An antibody Fv against a rotifer DUF4476 domain

The target is a DUF4476 domain-containing protein from Rotaria, and the sequence shown may be only one domain of it.

Target sequence: MNSSMFDYLVRTVKKNNCPIYQMETIQVAIGAAGQVSGSQVAQLLKSVSTDDDKLELAKMAYGYAVDPASYATIVGETFSSSYTKAVLNAYIQRHW

Starting Fv: VH: QVQLVESGGGVVQPGGSLRLSCAASGFTFSSSAMHWVRQVPGKGLEWVAIIWEDESQKYYADSVQGRFTISRDNSKKTLFLRMNSLRAEDTAVYYCAKQIDNNRAIEYWGQGTLVTVSS VL: DIQMTQSPSTLSASVGDRVTITCRASQGVKLFLAWYQQKPGKAPKLLIYKASTLQSGVPSRFSGSGSGTEFTLTITSLQPEDFATYYCQQESKGYTFGQGTKVEIK

Structure prediction before any mutation:
Amino acid sequence: MNSSMFDYLVRTVKKNNCPIYQMETIQVAIGAAGQVSGSQVAQLLKSVSTDDDKLELAKMAYGYAVDPASYATIVGETFSSSYTKAVLNAYIQRHW
Amino acid sequence: QVQLVESGGGVVQPGGSLRLSCAASGFTFSSSAMHWVRQVPGKGLEWVAIIWEDESQKYYADSVQGRFTISRDNSKKTLFLRMNSLRAEDTAVYYCAKQIDNNRAIEYWGQGTLVTVSS
Amino acid sequence: DIQMTQSPSTLSASVGDRVTITCRASQGVKLFLAWYQQKPGKAPKLLIYKASTLQSGVPSRFSGSGSGTEFTLTITSLQPEDFATYYCQQESKGYTFGQGTKVEIK
């Protein structure tokens, strides 16, 4: 995702803490950009409150990730639970 | 200048085994995903296997699953392909290839090593 | 598996011509599409990745376009050194090459 689009998205997601709005806005923006990095996903997930919502976004965004090998480590650091990190790792192994 | 040099190709009988090596230089080997890609002489390209930067994440084409093993030694900057239970259809030039560090595409290729499976 | 189909299989063109090669995916591959050039007896060389991003050192007469299932490689002014076989490859789910397009110089 280019830096201008990414900066706008980060600001937009920070301004509204509604989970449905955040989830839809992030998913639409990633789809429109066509590619995203693990570090960009990790920064977006900082505005998302629950591990369940973070995991849903992380799984969707992985299909657009340009850095698949480092993705789980970078994005997994945003989770509160080691269980959620393990679930993401298992997902990536099936969808590499 | 990135350089990839394959070795270990040769002639082997069906059911035989070979191990290919690829010596890498000119980049940080431990930061790059590495591939094997093969090509039957005069034919198209066929992807064979990938190993991610760490040594634990390995994936294979269905045609070689269970018979081939990709591995790497990051301290020696070397990629390997162990080929077991070789078949006539495995006859090809085998290329070692480096993935772009922040993209999924393959950017640099070696010159290849020929494997011939023949009675 | 995602199948990649190139067209045409072979084309003949003159120096200076505009050449277009098409690649179709059996499923959407987003922007995860690369183009390679291969000359006889040589390893493939990356031309374009991310559907439209030109690799460093590749002449600007090469360009790529498309997304999802349909992609195009264009050479805007064919040169004698562009005689080669061109492959597309998807990297969205696994790795799959097209069957290749041989470009012959008249």

The site spans target G34 and Q35 in a loop, Y62 to S70 in two helices and their connecting loop, and I92, Q93 and the terminal W96. Numbering is sequential along each chain and follows no antibody scheme. All structures and binding effects here are computed, not measured. The starting Fv is the current lead until a mutant improves on it.

The first mutant pairs light-chain L31A, in CDR-L1, with G94L, in CDR-L3. L31 rests on target G34, while G94 grazes target W96. The predicted effect is strongly negative. No reliable pose emerges, so lost packing and a crowded glycine site are both possible causes.

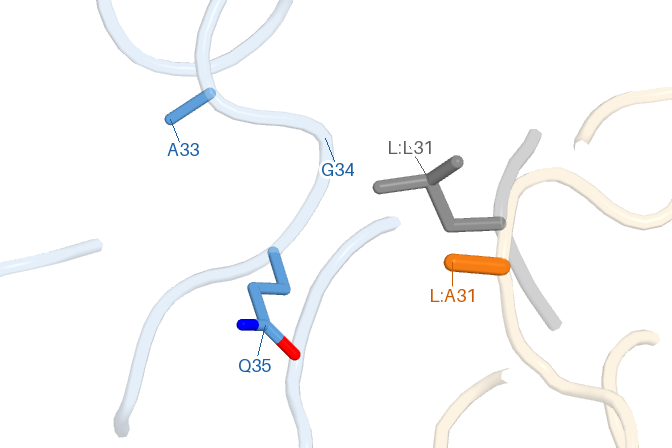
Light-chain L31A near target A33, G34 and Q35, with the old side chain gray, the new one orange and target residues blue. These views use one predicted model apiece and draw its polar contacts as dashes; the text goes by what most predictions agree on, which may be fewer bonds.

Heavy-chain E53G, in CDR-H2, comes with light-chain K30R and L31R. E53 brushes target A69, K30 lies against target G63 and Y64, and L31 meets target G34. The set is predicted to be highly deleterious, and binding geometry becomes uncertain. Adjacent arginines may suit this uncharged patch poorly.

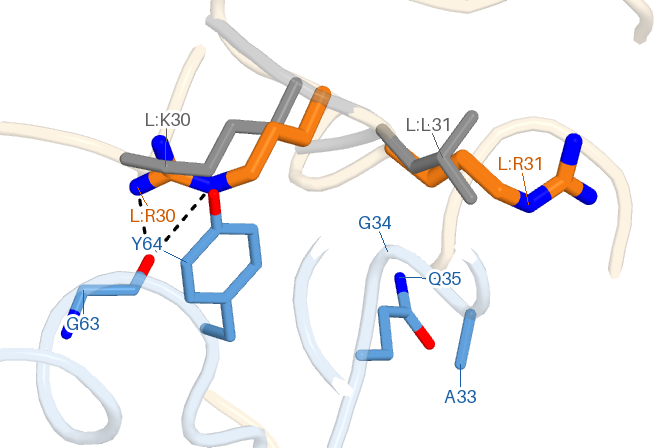
Light-chain K30R and L31R near target G34, G63 and Y64.

Next are heavy-chain N103F and light-chain F32T. N103, in CDR-H3, forms a backbone-to-backbone hydrogen bond with target V66, and F32 packs against target Y64. A large negative effect is predicted, with no dependable pose. Threonine probably cannot replace the aromatic surface, and phenylalanine may crowd the backbone pairing.

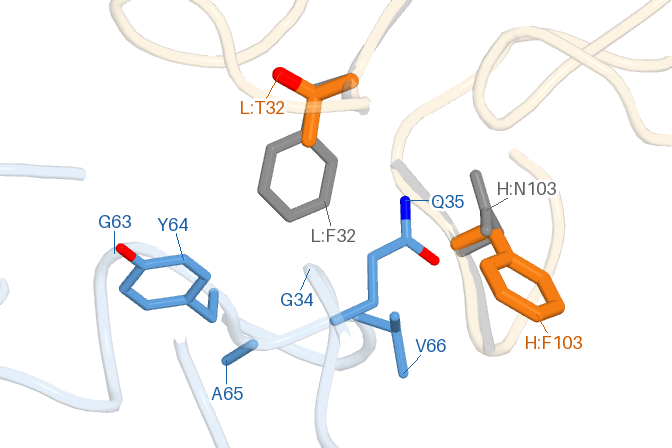
Light-chain F32T and heavy-chain N103F, laid onto the earlier pose, near target Y64 and V66.

Heavy-chain N103V accompanies light-chain K30Y and K50N. The original residues contact, respectively, the target's V66 backbone, its G63 and Y64, and its Q35. This mutant is predicted to be severely deleterious. It cannot be placed with confidence, and no contacts single out a cause.

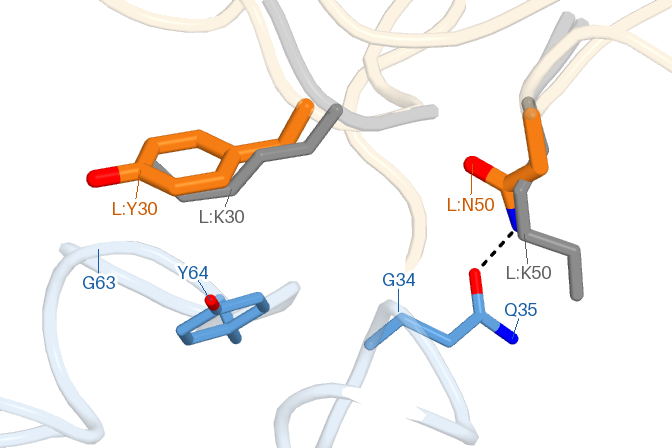
Light-chain K30Y and K50N near target Q35, G63 and Y64.

Heavy-chain N102Y and light-chain L31F put rings where N102 skims target V66 and L31 touches target G34. The predicted effect is negative. The pose is unresolved, leaving crowding as only a guess.

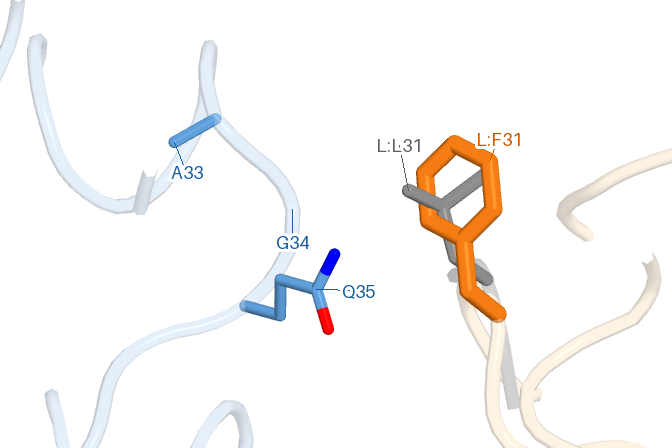
Light-chain L31F near target A33, G34 and Q35.

Another mutant combines heavy-chain Y59S and N102H. Y59, in CDR-H2, packs against target W96, and N102 lies at the edge of target V66. The pair is predicted to be strongly deleterious and yields no trustworthy pose. Serine plausibly leaves the target's indole short of cover.

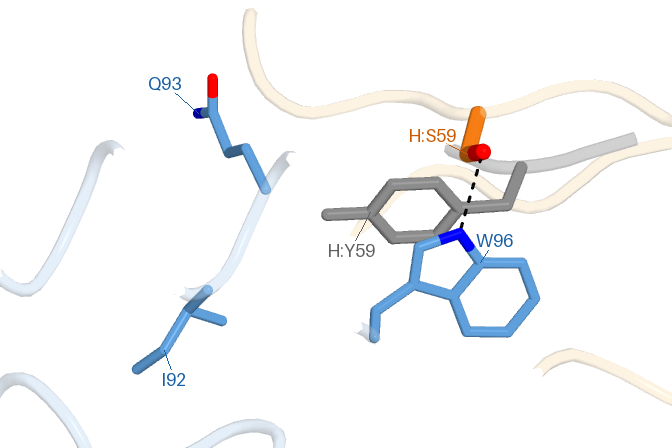
Heavy-chain Y59S near target I92, Q93 and W96.

Heavy-chain N102D adds an acid beside target V66, while light-chain K30L removes the lysine lying on target G63 and Y64. The predicted effect is large and negative, with no settled pose. Both edits lower the net charge, but whether that matters is unclear.

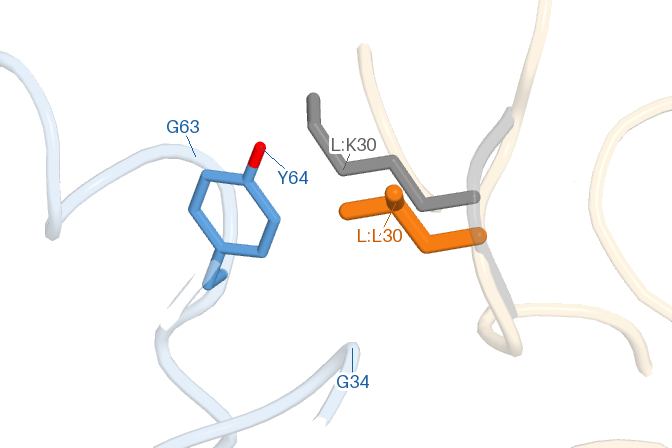
Light-chain K30L near target G34, G63 and Y64.

Light-chain F32W and K50Q alter the ring against target Y64 and the CDR-L2 lysine against target Q35. The predicted effect is positive, and both edits enter the current lead. W32 spreads over target Y64, A65 and V66 and hydrogen-bonds to the G63 backbone, while Q50 hydrogen-bonds to target Q35. Light-chain G94 gains a backbone bond with target W96, though heavy-chain I50 and light-chain L31 lose their packing. The indole's breadth and NH donor, together with the amide pairing, likely explain the gain.

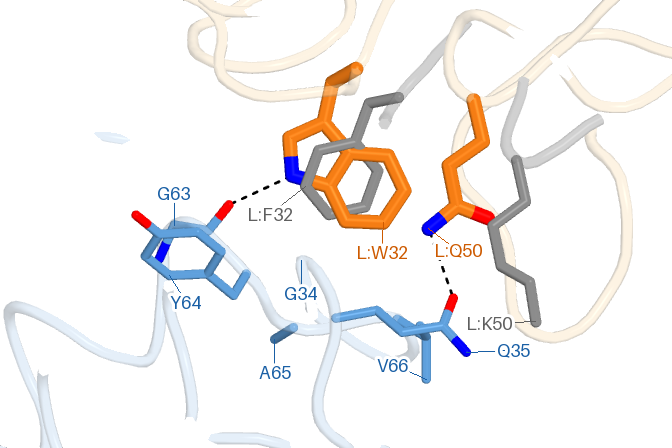
Light-chain F32W and K50Q near target Q35 and G63 to V66.

Heavy-chain Y59F removes a hydroxyl beside target W96, and R104Y replaces the CDR-H3 arginine that hydrogen-bonds to the target backbone at Y62 and A65. Together they are predicted to be highly deleterious. No credible pose remains. Losing the arginine is the likelier cause, since tyrosine cannot mimic a guanidinium's array of donors.

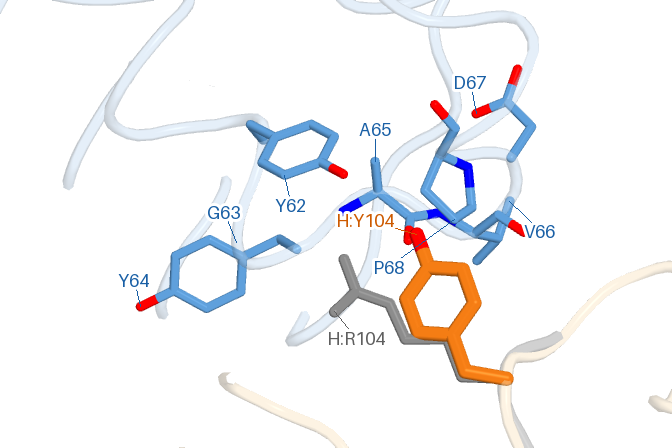
Heavy-chain R104Y, laid onto the earlier pose, near target Y62, A65 and P68.

Heavy-chain E53Q and N103G change residues that, in the current lead, only graze target A69 and V66, respectively. The pair is predicted to be beneficial and is carried forward. Q53 stays peripheral, but G103 restores the backbone bond with target V66. Heavy-chain I50 regains target W96, while light-chain G94 loses its bond there. Glycine may let the loop approach more easily, though removing the neighboring CDR's acid could also contribute.

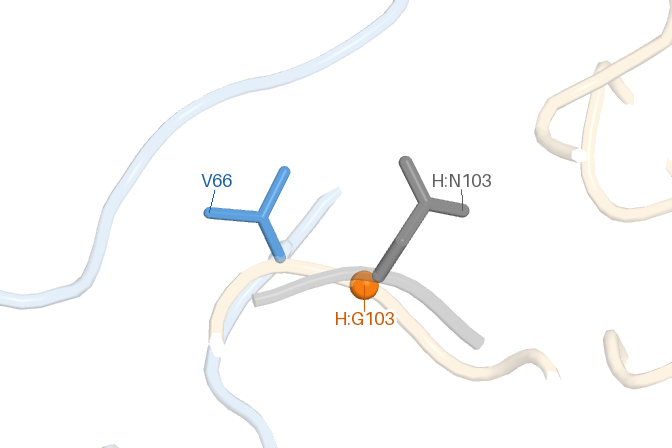
Heavy-chain N103G beside target V66.

Heavy-chain N102D is now paired with light-chain Y95I. N102 brushes target V66, and Y95, in CDR-L3, packs against target W96. This mutant is predicted to be neutral and is not retained. D102 skims target V66 and D67, I95 keeps the W96 contact, and heavy-chain Q53 now packs on target A69 and hydrogen-bonds to S70. An aliphatic side chain apparently suffices at light-chain 95.

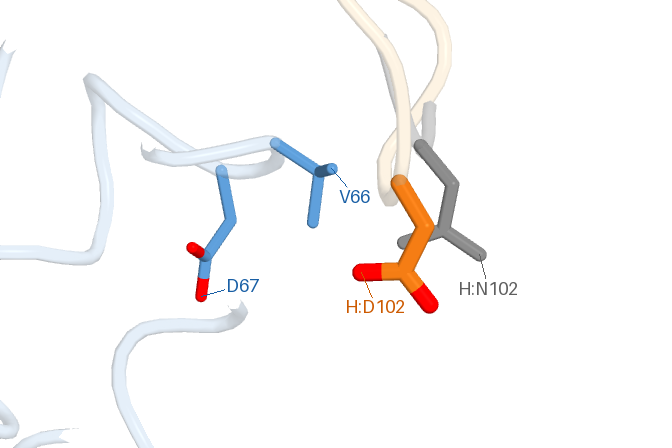
Heavy-chain N102D near target V66 and D67.

Heavy-chain W52F comes with light-chain Y95L. W52, in CDR-H2, spans target P68, A69, I92 and W96, and Y95 also meets W96. The predicted effect is sharply negative. F52 touches only target A69, whereas L95 still reaches W96. Light-chain Q50 loses its bond to target Q35, although G94 regains its own to W96. The smaller ring at 52 probably fails to bridge the two helices.

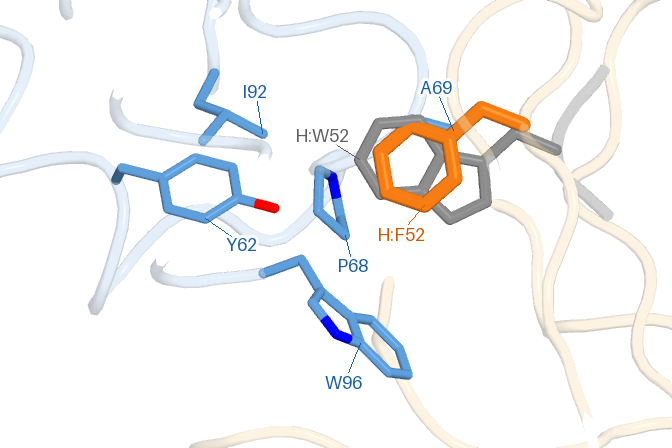
Heavy-chain W52F near target P68, A69, I92 and W96.

Heavy-chain Y59V joins light-chain K30I and L31H. Y59 contacts target Q93 and W96, K30 covers target G63 and Y64, and L31 again touches target G34. The combination is predicted to be deleterious. V59 keeps its partners, I30 holds only target Y64, and H31 keeps G34 and hydrogen-bonds to Q35. Heavy-chain H35 reaches target W96, but W52 loses P68 and light-chain Q50 loses its Q35 bond. These scattered losses may outweigh the gains.

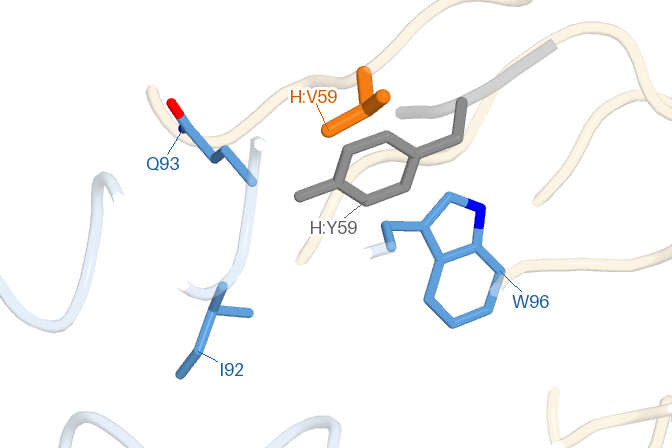
Heavy-chain Y59V near target I92, Q93 and W96.

Heavy-chain Y59W and I100K are combined with light-chain Y95I. Y59 lies on target Q93 and W96, Y95 on W96, and I100, in CDR-H3, has no lasting contact. The predicted effect is positive, and all three edits join the current lead. W59 keeps the packing and adds a hydrogen bond to the target Q93 backbone. I95 stays on W96, K100 makes no steady contact, and heavy-chain Q53 engages target A69 and S70. Because Y95I and those Q53 contacts also occur in the neutral mutant, W59 is a plausible contributor, but it is not isolated from K100.

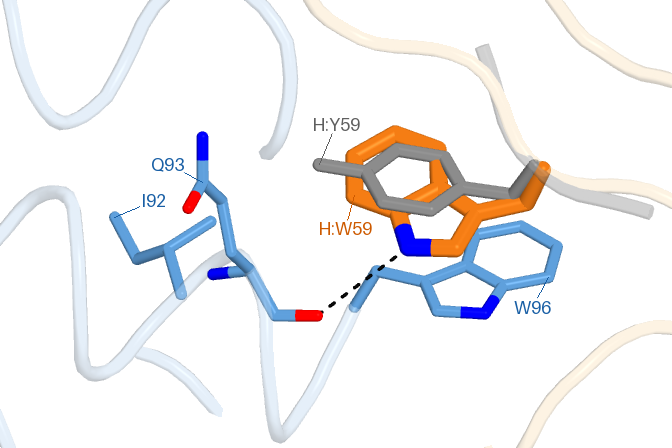
Heavy-chain Y59W near target I92, Q93 and W96.

Heavy-chain R104L and light-chain W32E replace neighbors at the interface. R104 bonds to the target backbone at Y62 and A65 and packs on P68, while W32 covers target Q35 and Y64 to V66 and bonds to G63. A strongly negative effect is predicted. The Fv moves to the target's N-terminus, with L104 on N2 and M5 and E32 hydrogen-bonded to N2 and S3. Neither side chain can donate a hydrogen bond to a carbonyl, which probably helps dislodge the original pose.

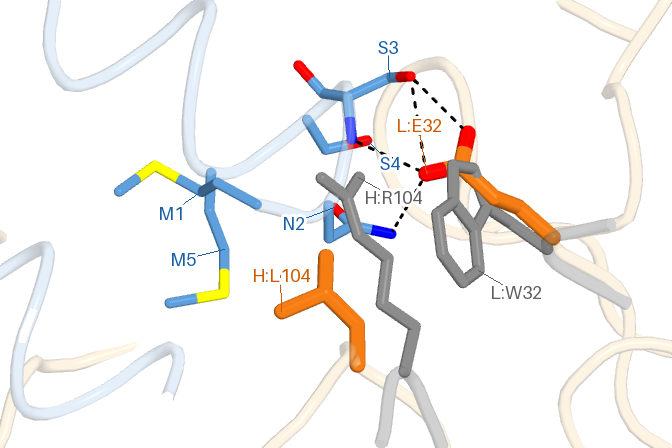
Light-chain W32E and heavy-chain R104L, with the old binder laid onto the new pose, near target M1 to M5.

Heavy-chain R104K keeps the charge of the arginine at target Y62, A65 and P68, while light-chain L31S shortens the residue on target G34. This pair is predicted to be deleterious. K104 retains P68 but neither backbone bond, and S31 has no stable contact. Light-chain K30 trades packing on target G63 for a hydrogen bond to its backbone, and W32 loses A65. Positive charge alone seems insufficient at 104, though the loss at 31 may share the cost.

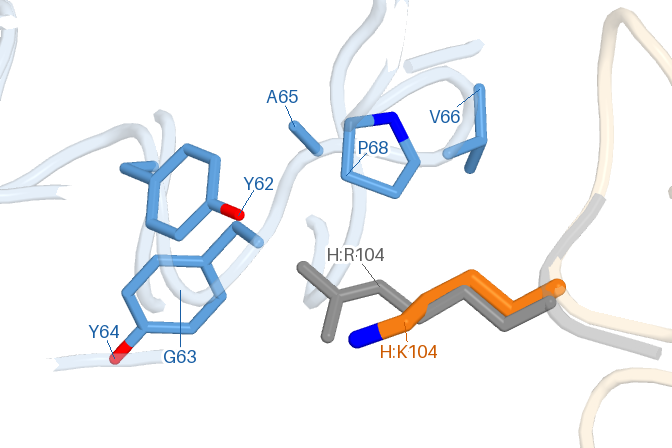
Heavy-chain R104K near target Y62, A65 and P68.

The best design carries heavy-chain E53Q, Y59W, I100K and N103G with light-chain F32W, K50Q and Y95I. It is predicted to bind far better than the start, with a confidently modelled interface.

Final Fv: VH: QVQLVESGGGVVQPGGSLRLSCAASGFTFSSSAMHWVRQVPGKGLEWVAIIWQDESQKWYADSVQGRFTISRDNSKKTLFLRMNSLRAEDTAVYYCAKQKDNGRAIEYWGQGTLVTVSS VL: DIQMTQSPSTLSASVGDRVTITCRASQGVKLWLAWYQQKPGKAPKLLIYQASTLQSGVPSRFSGSGSGTEFTLTITSLQPEDFATYYCQQESKGITFGQGTKVEIK

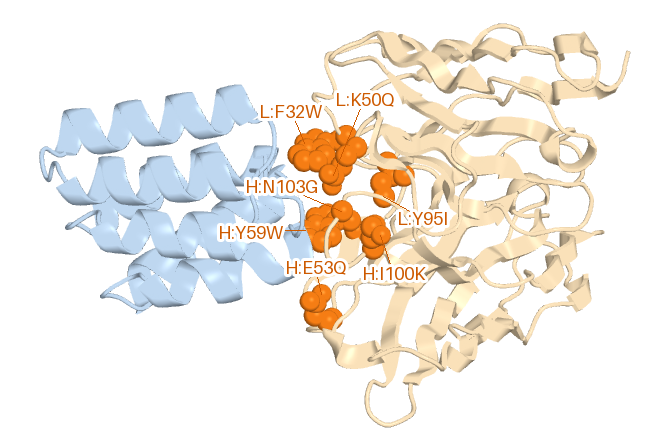
The final complex, with the target pale blue, the binder pale orange and side chains that differ from the start as orange spheres.

The predictions favor a binder that satisfies the target's exposed backbone from Y62 to V66, using arginine at heavy-chain 104, tryptophan at light-chain 32 and a main-chain bond from glycine at heavy-chain 103. They also favor nonpolar cover for target W96 from heavy-chain W47, I50 and W59 and light-chain I95, with W59 bonding to target Q93 and heavy-chain W52 bridging target P68, A69 and I92. At the rim, glutamines at light-chain 50 and heavy-chain 53 suit target Q35 and S70.

The predictions argue against replacing heavy-chain R104, adding bulk at heavy-chain 103, or shrinking the rings at heavy-chain 52 and 59 or light-chain 32. No mutant altering light-chain K30 or L31 improves on its lead. Since every mutant combines edits, each of these preferences remains an inference.